Side-chain replacements in a nanobody against a GyrI-like protein

A loop phenylalanine was the most distinctive residue of the site on the target, a GyrI-like domain-containing protein from Bacteroidota. All three CDRs of the starting nanobody met this ring, while CDR3 also reached a helical surface rich in aromatic residues. The structures and effects on binding described here were estimates from structure prediction, and none was measured.

Target sequence: MFSRIETLPEKKLLGKSKRMSFLNNTTRELWQWFQPRRPEIKNVVGTDLYSLEVYDDASFFKTFNPANEFNKWAAVEVSNFDHIPAELEKLIIPTGLYAVFIHKGPASEGKKTYEYIFYNWFTSSKYELDHRPHFAIMGPKYKAESPDSEEEIWIPVKKKA

Starting nanobody: QVQLQESGGGLVQAGGSLRLSCAASGRTISELNVGWFRQAPGKEREFVAAVYAKDGSTYYADSVKGRFTISRDNAKNTVFLQMNSLKPEDTAVYYCAGVLATVAAAAPYGLYYWGKGTQVTVSS

Predicted structure:
């Protein structure tokens, strides 16, 4: 469900990236690697987990190929980059405008929410995709496969010309 | 809801030809970007060819250019893949996939509609 349009200030994230595609998705392996290492991160801001897609360029969404690759991230927000544990990587979400959506339900049912976003909401909106990271925020209401689980989906947008 | 059904696979000698069909139901094929993908044993699924809803433009993986032709028949609600000059390395399960041609040419987040696949075996 559409929630709001919001300008997000810059965020500093620390986490791990992995190259993959939607056809050959290894997100589970990435999180299995990252979760045990979270205690190594000292400057964590809040308790939210970030699941991000970073695309090489805007052409990703213009080419019909589910095997096209992107960098998937598992990350948390940090206040600074003064200490970066071994094998962890920094990512900056730049300041920008987002369409924010609420996925309610089990995380495995997320496809329905993305169908709404891309097949319904964008079709009638005054916004188009902007080339910045896409992400989900798993906050206090996130409960994995529970029917009561909620997470935010943040889609970078700009007004149509 | 879109459903895709492949047909036309089989066993063929090297140098031979096959024609695969991808019949759509639930939506008109003209609303979809449609592509063919294949998966050989022990390999990842790879792109073969696509046809775009907007302008009917086509494009192909380098490994099949000049040998394979994708086409669309709106009256039959079907996309075809004509495979000529087949080689043993073309042996794979071939899948049809589609995405609604709305705001973007690609469907992120696994929004593709997939057929069940059809086996193509090219013997030497």
């Amino acid at each position: 469900m559409f929630s709001r349009i919001e300008t997000l200030p810059e965020k500093k994230l620390l986490g791990k990236s992995k190259r993959m595609s939607f056809l050959n998705n290894t997100t589970r392996e990435l999180w299995q690697w990252f979760q045990p290492r979270r205690p190594e991160i000292k400057n964590v801001v809040g308790t939210d987990l970030y699941s991000l897609e970073v695309y090489d360029d805007a052409s990703f969404f213009k080419t019909f190929n589910p095997a096209n690759e992107f960098n998937k991230w598992a990350a948390v927000e940090v206040s600074n980059f003064d200490h970066i544990p071994a094998e962890l990587e920094k990512l900056i979400i730049p300041t920008g405008l987002y369409a924010v959506f609420i996925h309610k339900g089990p995380a495995s049912e997320g496809k329905k929410t993305y169908e709404y976003i891309f097949y319904n909401w964008f079709t009638s909106s005054k916004y188009e995709l902007d080339h910045r990271p896409h992400f989900a925020i798993m906050g206090p209401k996130y409960k994995a496969e529970s029917p009561d689980s909620e997470e935010e989906i943040w889609i970078p947008v700009k007004k149509k010309a | 809801q879109v459903q895709l059904q492949e047909s036309g696979g089989g066993l063929v000698q090297a140098g031979g030809s096959l024609r695969l069909s991808c019949a759509a139901s639930g939506r008109t094929i003209s609303e979809l970007n449609v592509g063919w993908f294949r998966q050989a044993p022990g390999k990842e699924r790879e792109f073969v060819a696509a046809v775009y809803a907007k302008d009917g433009s086509t494009y192909y993986a380098d490994s099949v250019k000049g040998r394979f032709t994708i086409s669309r028949d709106n009256a039959k609600n079907t996309v075809f893949l004509q495979m000529n000059s087949l080689k043993p390395e073309d042996t794979a399960v071939y899948y049809c996939a589609g995405v609604l041609a709305t705001v973007a040419a690609a469907a992120p987040y696994g929004l593709y509609y997939w057929g069940k696949g059809t086996q193509v075996t090219v013997s030497s």

Residues are numbered sequentially along each chain, not by an antibody scheme. Every step made its replacements in the best design so far and was compared with that design.

The first step, L111F in CDR3, was predicted to weaken the interaction greatly. The binder's leucine had lain against the target's Lys111, Tyr114, Glu115, Phe118 and Tyr119, with a backbone hydrogen bond to Tyr119. The variant could not be placed reliably, so crowding by the rigid ring was only a possible explanation. Leucine stayed.

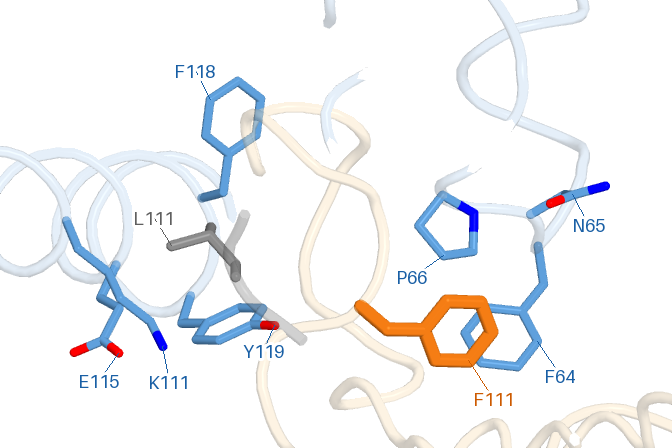
L111F overlaid on the earlier pose near the target's Lys111, Glu115, Phe118 and Tyr119, with the old side chain gray, the new one orange and target residues blue. Throughout, dashed lines are the polar contacts of just the one model drawn; the description keeps to bonds found in a majority of the models.

With A104Y in CDR3, predicted affinity improved. Alanine had touched only the target's Phe61, whereas tyrosine also reached Phe118, Phe122 and Leu129 and formed a hydrogen bond to the Leu129 backbone. The ring appeared to fill a hydrophobic recess that offered a polar partner for its hydroxyl. The replacement was carried forward.

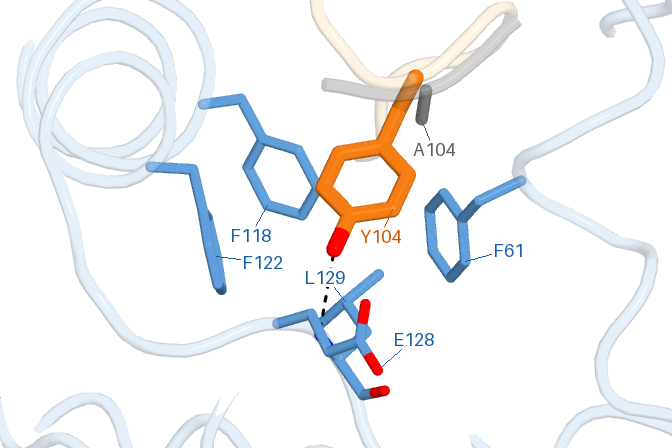
A104Y among the target's Phe61, Phe118, Phe122 and Leu129.

For the CDR3 variant combining L100M and Y112M, computed affinity stayed about level. Each methionine kept its predecessor's partners on the target: Tyr119 for position 100, and Phe64 and Pro66 for position 112. Flexible nonpolar chains seemed adequate there, but the pair was not adopted.

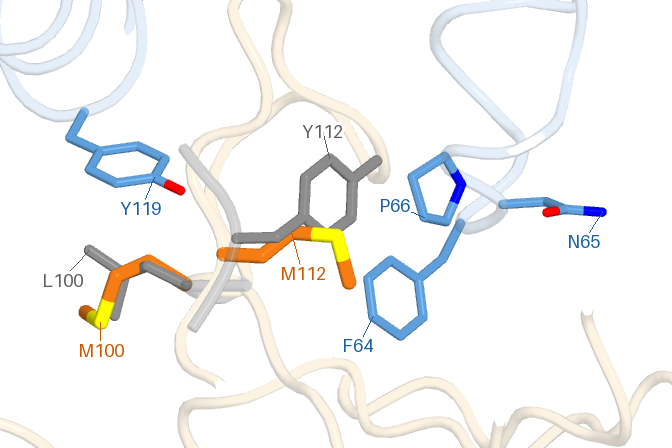
L100M and Y112M beside the target's Phe64, Pro66 and Tyr119.

Y109L, also in CDR3, left the predicted interaction essentially unchanged. Tyrosine had rested on the target's Gly110 and Tyr114, and leucine retained the Tyr114 contact. This suggested that the ring contributed little that a smaller side chain could not. The best design so far kept its tyrosine.

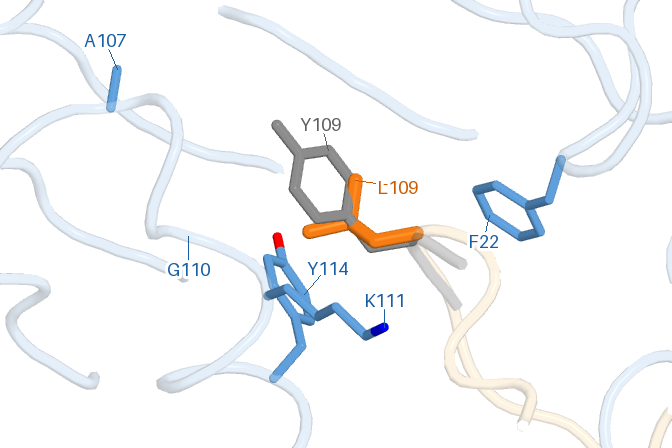
Y109L near the target's Gly110 and Tyr114.

G98P brought a steep decline in predicted affinity. The glycine, at the base of CDR3, had only grazed the target's Phe64, and no dependable complex emerged with proline. Proline restricts the backbone and may have disturbed the path of the loop. It was discarded.

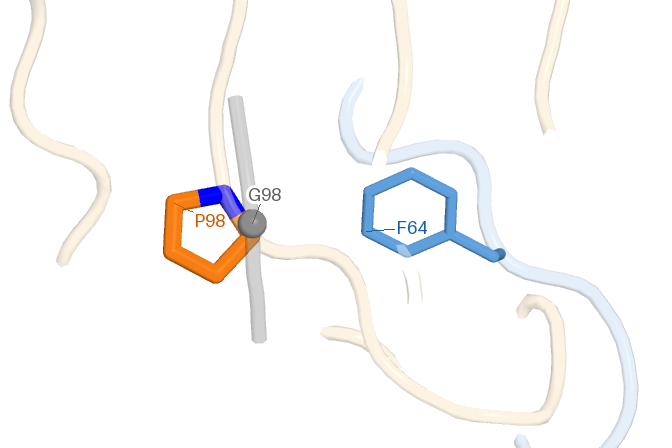
G98P overlaid on the earlier pose beside the target's Phe64.

When Y59Q in CDR2 was combined with L111D, expected affinity rose. Aspartate gave up leucine's hydrophobic contacts with the target's Tyr114 and Tyr119 but formed a salt bridge to Lys111 and a backbone hydrogen bond to Glu115, despite lying near that residue's like charge. Glutamine brushed the target's Thr63, Phe64 and Asn65, where tyrosine had made no consistent contact. The charge pairing was a plausible benefit, although neither replacement was tested alone. Both were kept.

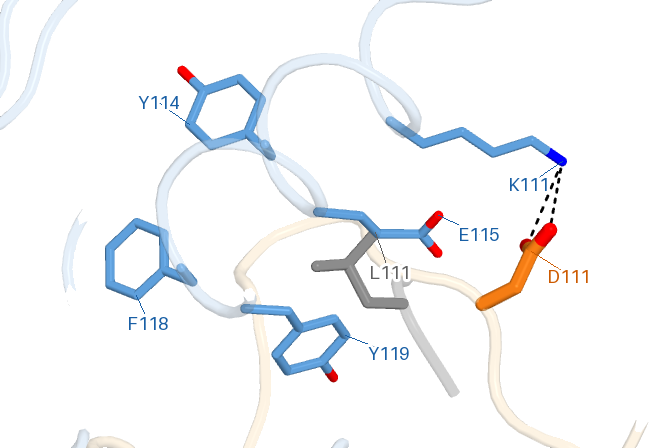
L111D near the target's Lys111, Tyr114, Glu115 and Tyr119.

The CDR2 replacement Y52H strengthened the modelled interaction. Like tyrosine, histidine lay against the target's Thr63 and Phe64 and made a hydrogen bond to the Phe64 backbone. The smaller polar ring evidently could serve the same role, but the unchanged contacts did not explain the gain. Histidine was retained.

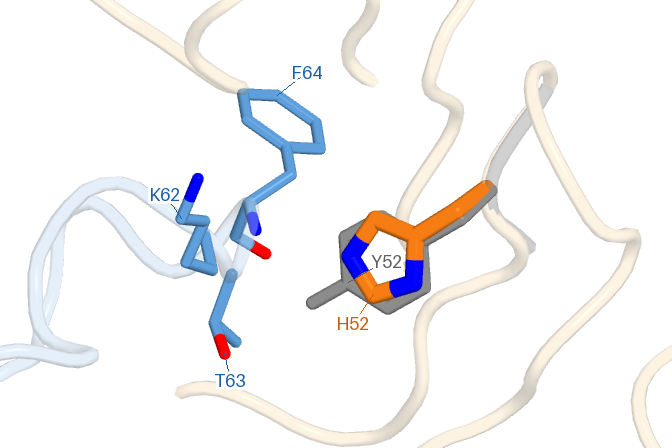
Y52H beside the target's Thr63 and Phe64.

Predicted affinity declined with Y112W. Tryptophan kept tyrosine's contacts with the target's Phe64 and Pro66 and added Asn65, but the binder's His52 lost its hydrogen bond to the Phe64 backbone. The larger ring may have shifted the fit around this loop, and tyrosine remained.

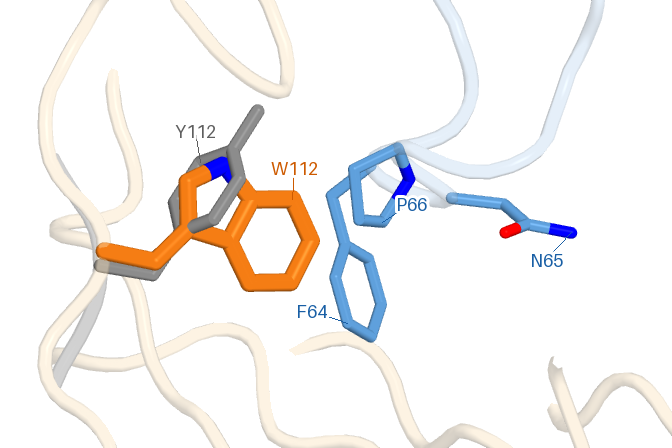
Y112W against the target's Phe64, Asn65 and Pro66.

For Y104F together with Y109W, computed affinity fell sharply. Phenylalanine lacked the hydroxyl with which the binder's Tyr104 had bonded to the target's Leu129. Tryptophan displaced a tyrosine that, in this design, touched the target's Phe22, Lys111 and Tyr114 and hydrogen-bonded to Glu53 and Lys72. With no trustworthy structure, lost polar contacts could not be separated from added bulk. Neither replacement was kept.

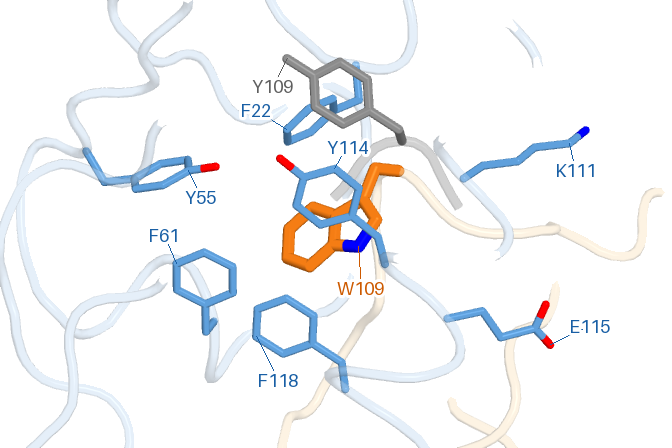
Y109W near the target's Phe22, Lys111 and Tyr114.

G98F was predicted to weaken binding substantially. Despite its size, phenylalanine made only the same marginal contact with the target's Phe64 as glycine had. As with proline, the cost may have lain in the shape of CDR3, though the contacts did not establish this. Glycine stayed.

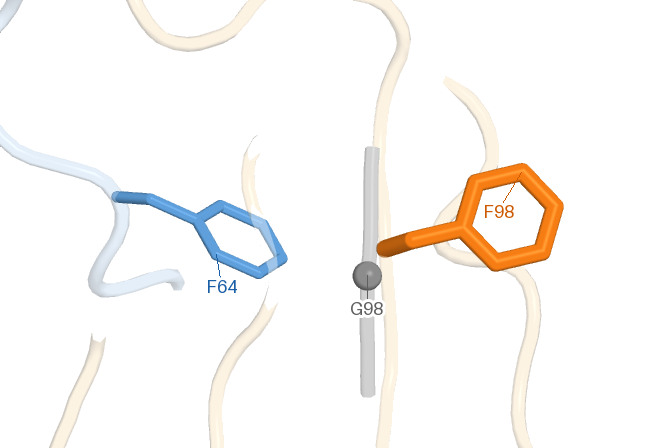
G98F beside the target's Phe64.

Pairing Y109R with D111Y produced a large decline in expected affinity. Arginine formed a salt bridge with the target's Glu53 and a hydrogen bond to Tyr114, but brought positive charge close to Lys72. Tyrosine at position 111 lay on the target's Gly110, Lys111 and Tyr114, sacrificing aspartate's salt bridge. Either electrostatic change could have contributed, and the pair was set aside.

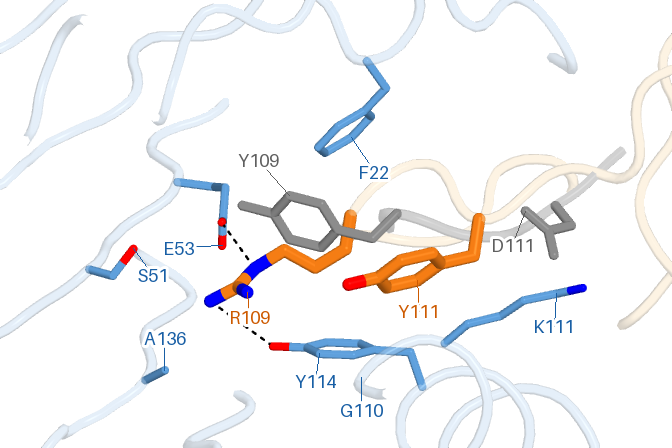
Y109R and D111Y near the target's Glu53, Lys111 and Tyr114.

With T102H and Y109G together in CDR3, modelled affinity rose. Histidine rested on the target's Tyr119, as threonine had. Glycine surrendered tyrosine's hydrogen bonds to the target's Glu53 and Lys72 and only skimmed Phe22 and Lys111, so those bonds seemed dispensable. Better ring packing or a freer loop might have helped, but the contributions could not be separated. Both replacements entered the best design so far.

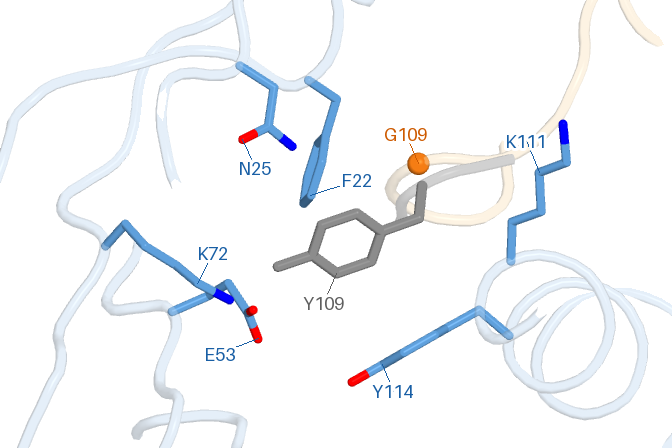
Y109G near the target's Phe22, Glu53, Lys72 and Lys111.

G35N in CDR1, combined with G109N, greatly weakened the predicted interaction. Position 35 exchanged a faint contact with the target's Phe64 for faint ones with Asn65 and Pro66, while Asn109 settled on the target's Phe22. The binder also lost the His52 hydrogen bond and the Gln59 and Ala97 contacts with the target's Thr63 and Phe64, suggesting a disturbed fit around that loop. Both glycines were retained.

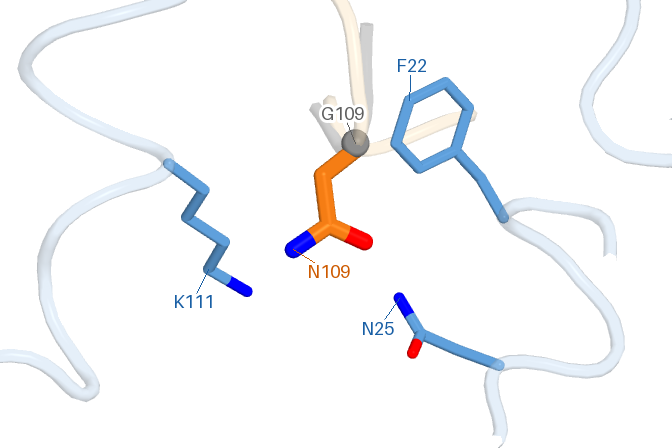
G109N beside the target's Phe22 and Lys111.

A large decline in computed affinity followed V99I in CDR3. Isoleucine preserved valine's contact with the target's Phe64 and added Tyr119, while the binder's Val103 gained the target's Thr123. These additions did not account for the loss, and they showed that more contact need not mean a better design. Valine stayed.

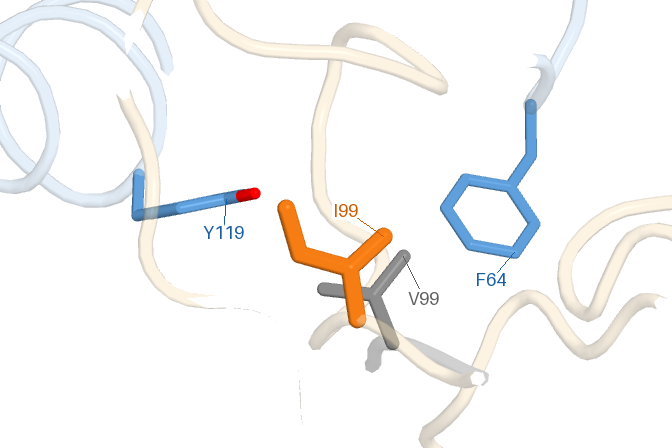
V99I near the target's Phe64 and Tyr119.

For the CDR1 pair V34L and G35N, predicted affinity fell steeply. Leucine lost valine's slight contact with the target's Phe64, whereas asparagine packed against that residue and bonded to its backbone. The binder's framework residues Glu44 and Arg45 lost their packing on the target's Asn24 and Leu23, respectively. Both variants containing Asn35 had now fared poorly, which cast suspicion on it without isolating it. The pair was dropped.

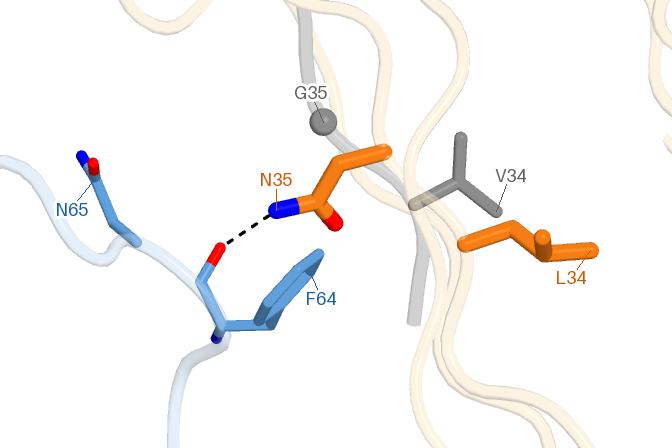
V34L and G35N near the target's Phe64 and Asn65.

P108I in CDR3 was expected to weaken the interaction markedly. Proline had nestled among the target's Phe22, Phe61, Tyr114 and Phe118. Isoleucine lost Phe22, and contacts shifted elsewhere along CDR3. Proline's compact ring probably both fitted this aromatic cluster and held the loop in shape, and it was kept.

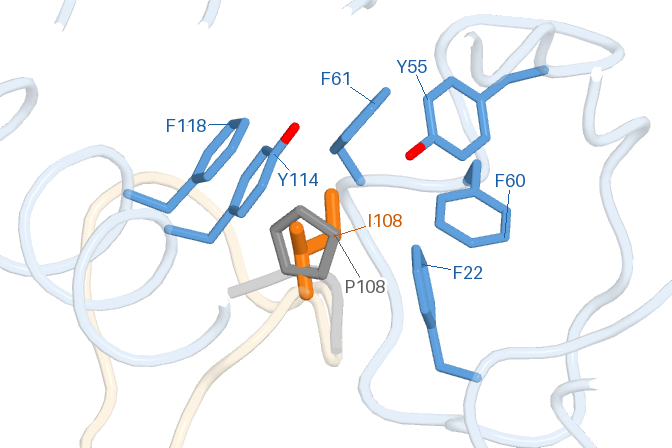
P108I among the target's Phe22, Phe61, Tyr114 and Phe118.

G98L with Y104M caused a severe decline in predicted affinity. The variant had no reliable placement on the target. It put a side chain at position 98, where proline and phenylalanine had each been costly, and removed the tyrosine that reached the target's Phe118 and Leu129. Either change might have sufficed, and neither was adopted.

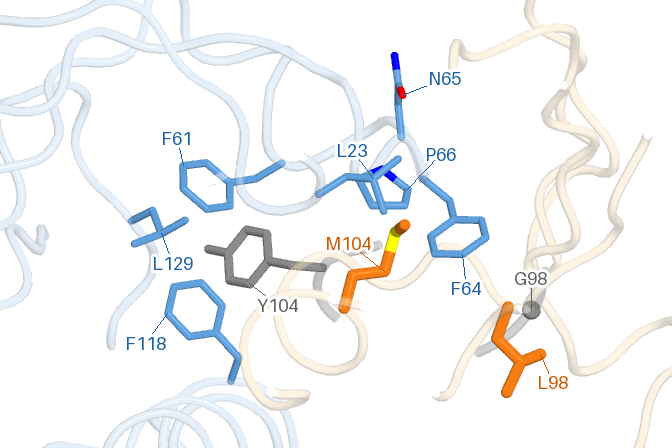
G98L and Y104M overlaid on the earlier pose near the target's Phe61, Phe64, Phe118 and Leu129.

For the A106F variant in CDR3, modelled affinity rose. Alanine had touched only the target's Phe64, while phenylalanine also met Phe22, Phe60, Phe61, Thr63, Asn65 and Pro66. The ring appeared to occupy a largely hydrophobic space within the target's loops that alanine had left unfilled. The replacement was kept.

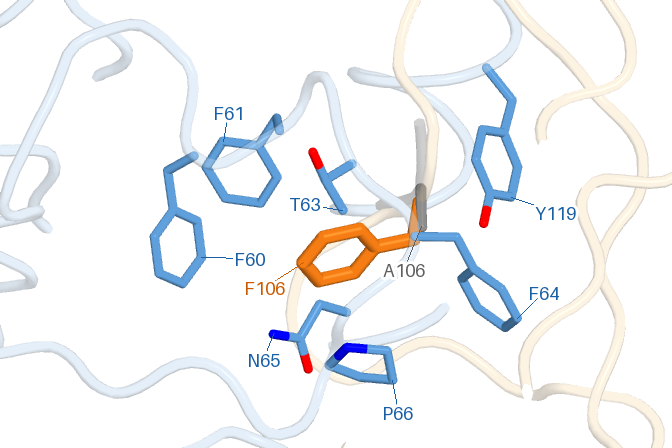
A106F among the target's Phe60, Phe61, Phe64 and Pro66.

The best design overall thus carried Y52H, Y59Q, T102H, A104Y, A106F, Y109G and L111D. Its predicted binding was far better than that of the starting nanobody, and its interface was modelled with confidence.

Final nanobody: QVQLQESGGGLVQAGGSLRLSCAASGRTISELNVGWFRQAPGKEREFVAAVHAKDGSTQYADSVKGRFTISRDNAKNTVFLQMNSLKPEDTAVYYCAGVLAHVYAFAPGGDYYWGKGTQVTVSS

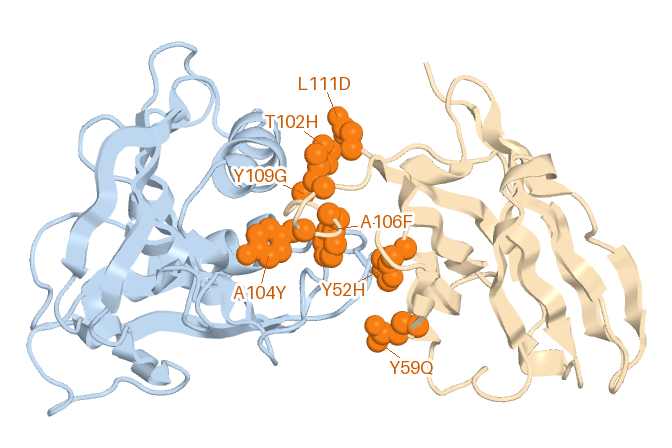
The final complex, with the target pale blue, the binder pale orange and side chains that differ from the start shown as orange spheres.

Taken together, the predictions favored a binder that surrounded the target's Phe64 and filled the aromatic surface beside it. The clearest support was for tyrosine at binder position 104, reaching the target's Phe61, Phe118, Phe122 and the Leu129 backbone, and for phenylalanine at 106, within the target's loops. Proline suited position 108, and around the target's Phe64 the preferred binder residues were histidine at 52, valine at 99 and a side chain smaller than tryptophan at 112. Aspartate at 111, facing the target's Lys111, was favored along with Gln59, and His102 along with Gly109, although each was supported only as part of a pair.

The predictions argued against replacing the binder's Gly98, lengthening Val99 or exchanging Pro108 for isoleucine. Less certainly, they also disfavored asparagine at 35 and aromatic rings at 111. Added bulk helped where the target appeared to leave hydrophobic room for it, and was costly at the base of CDR3.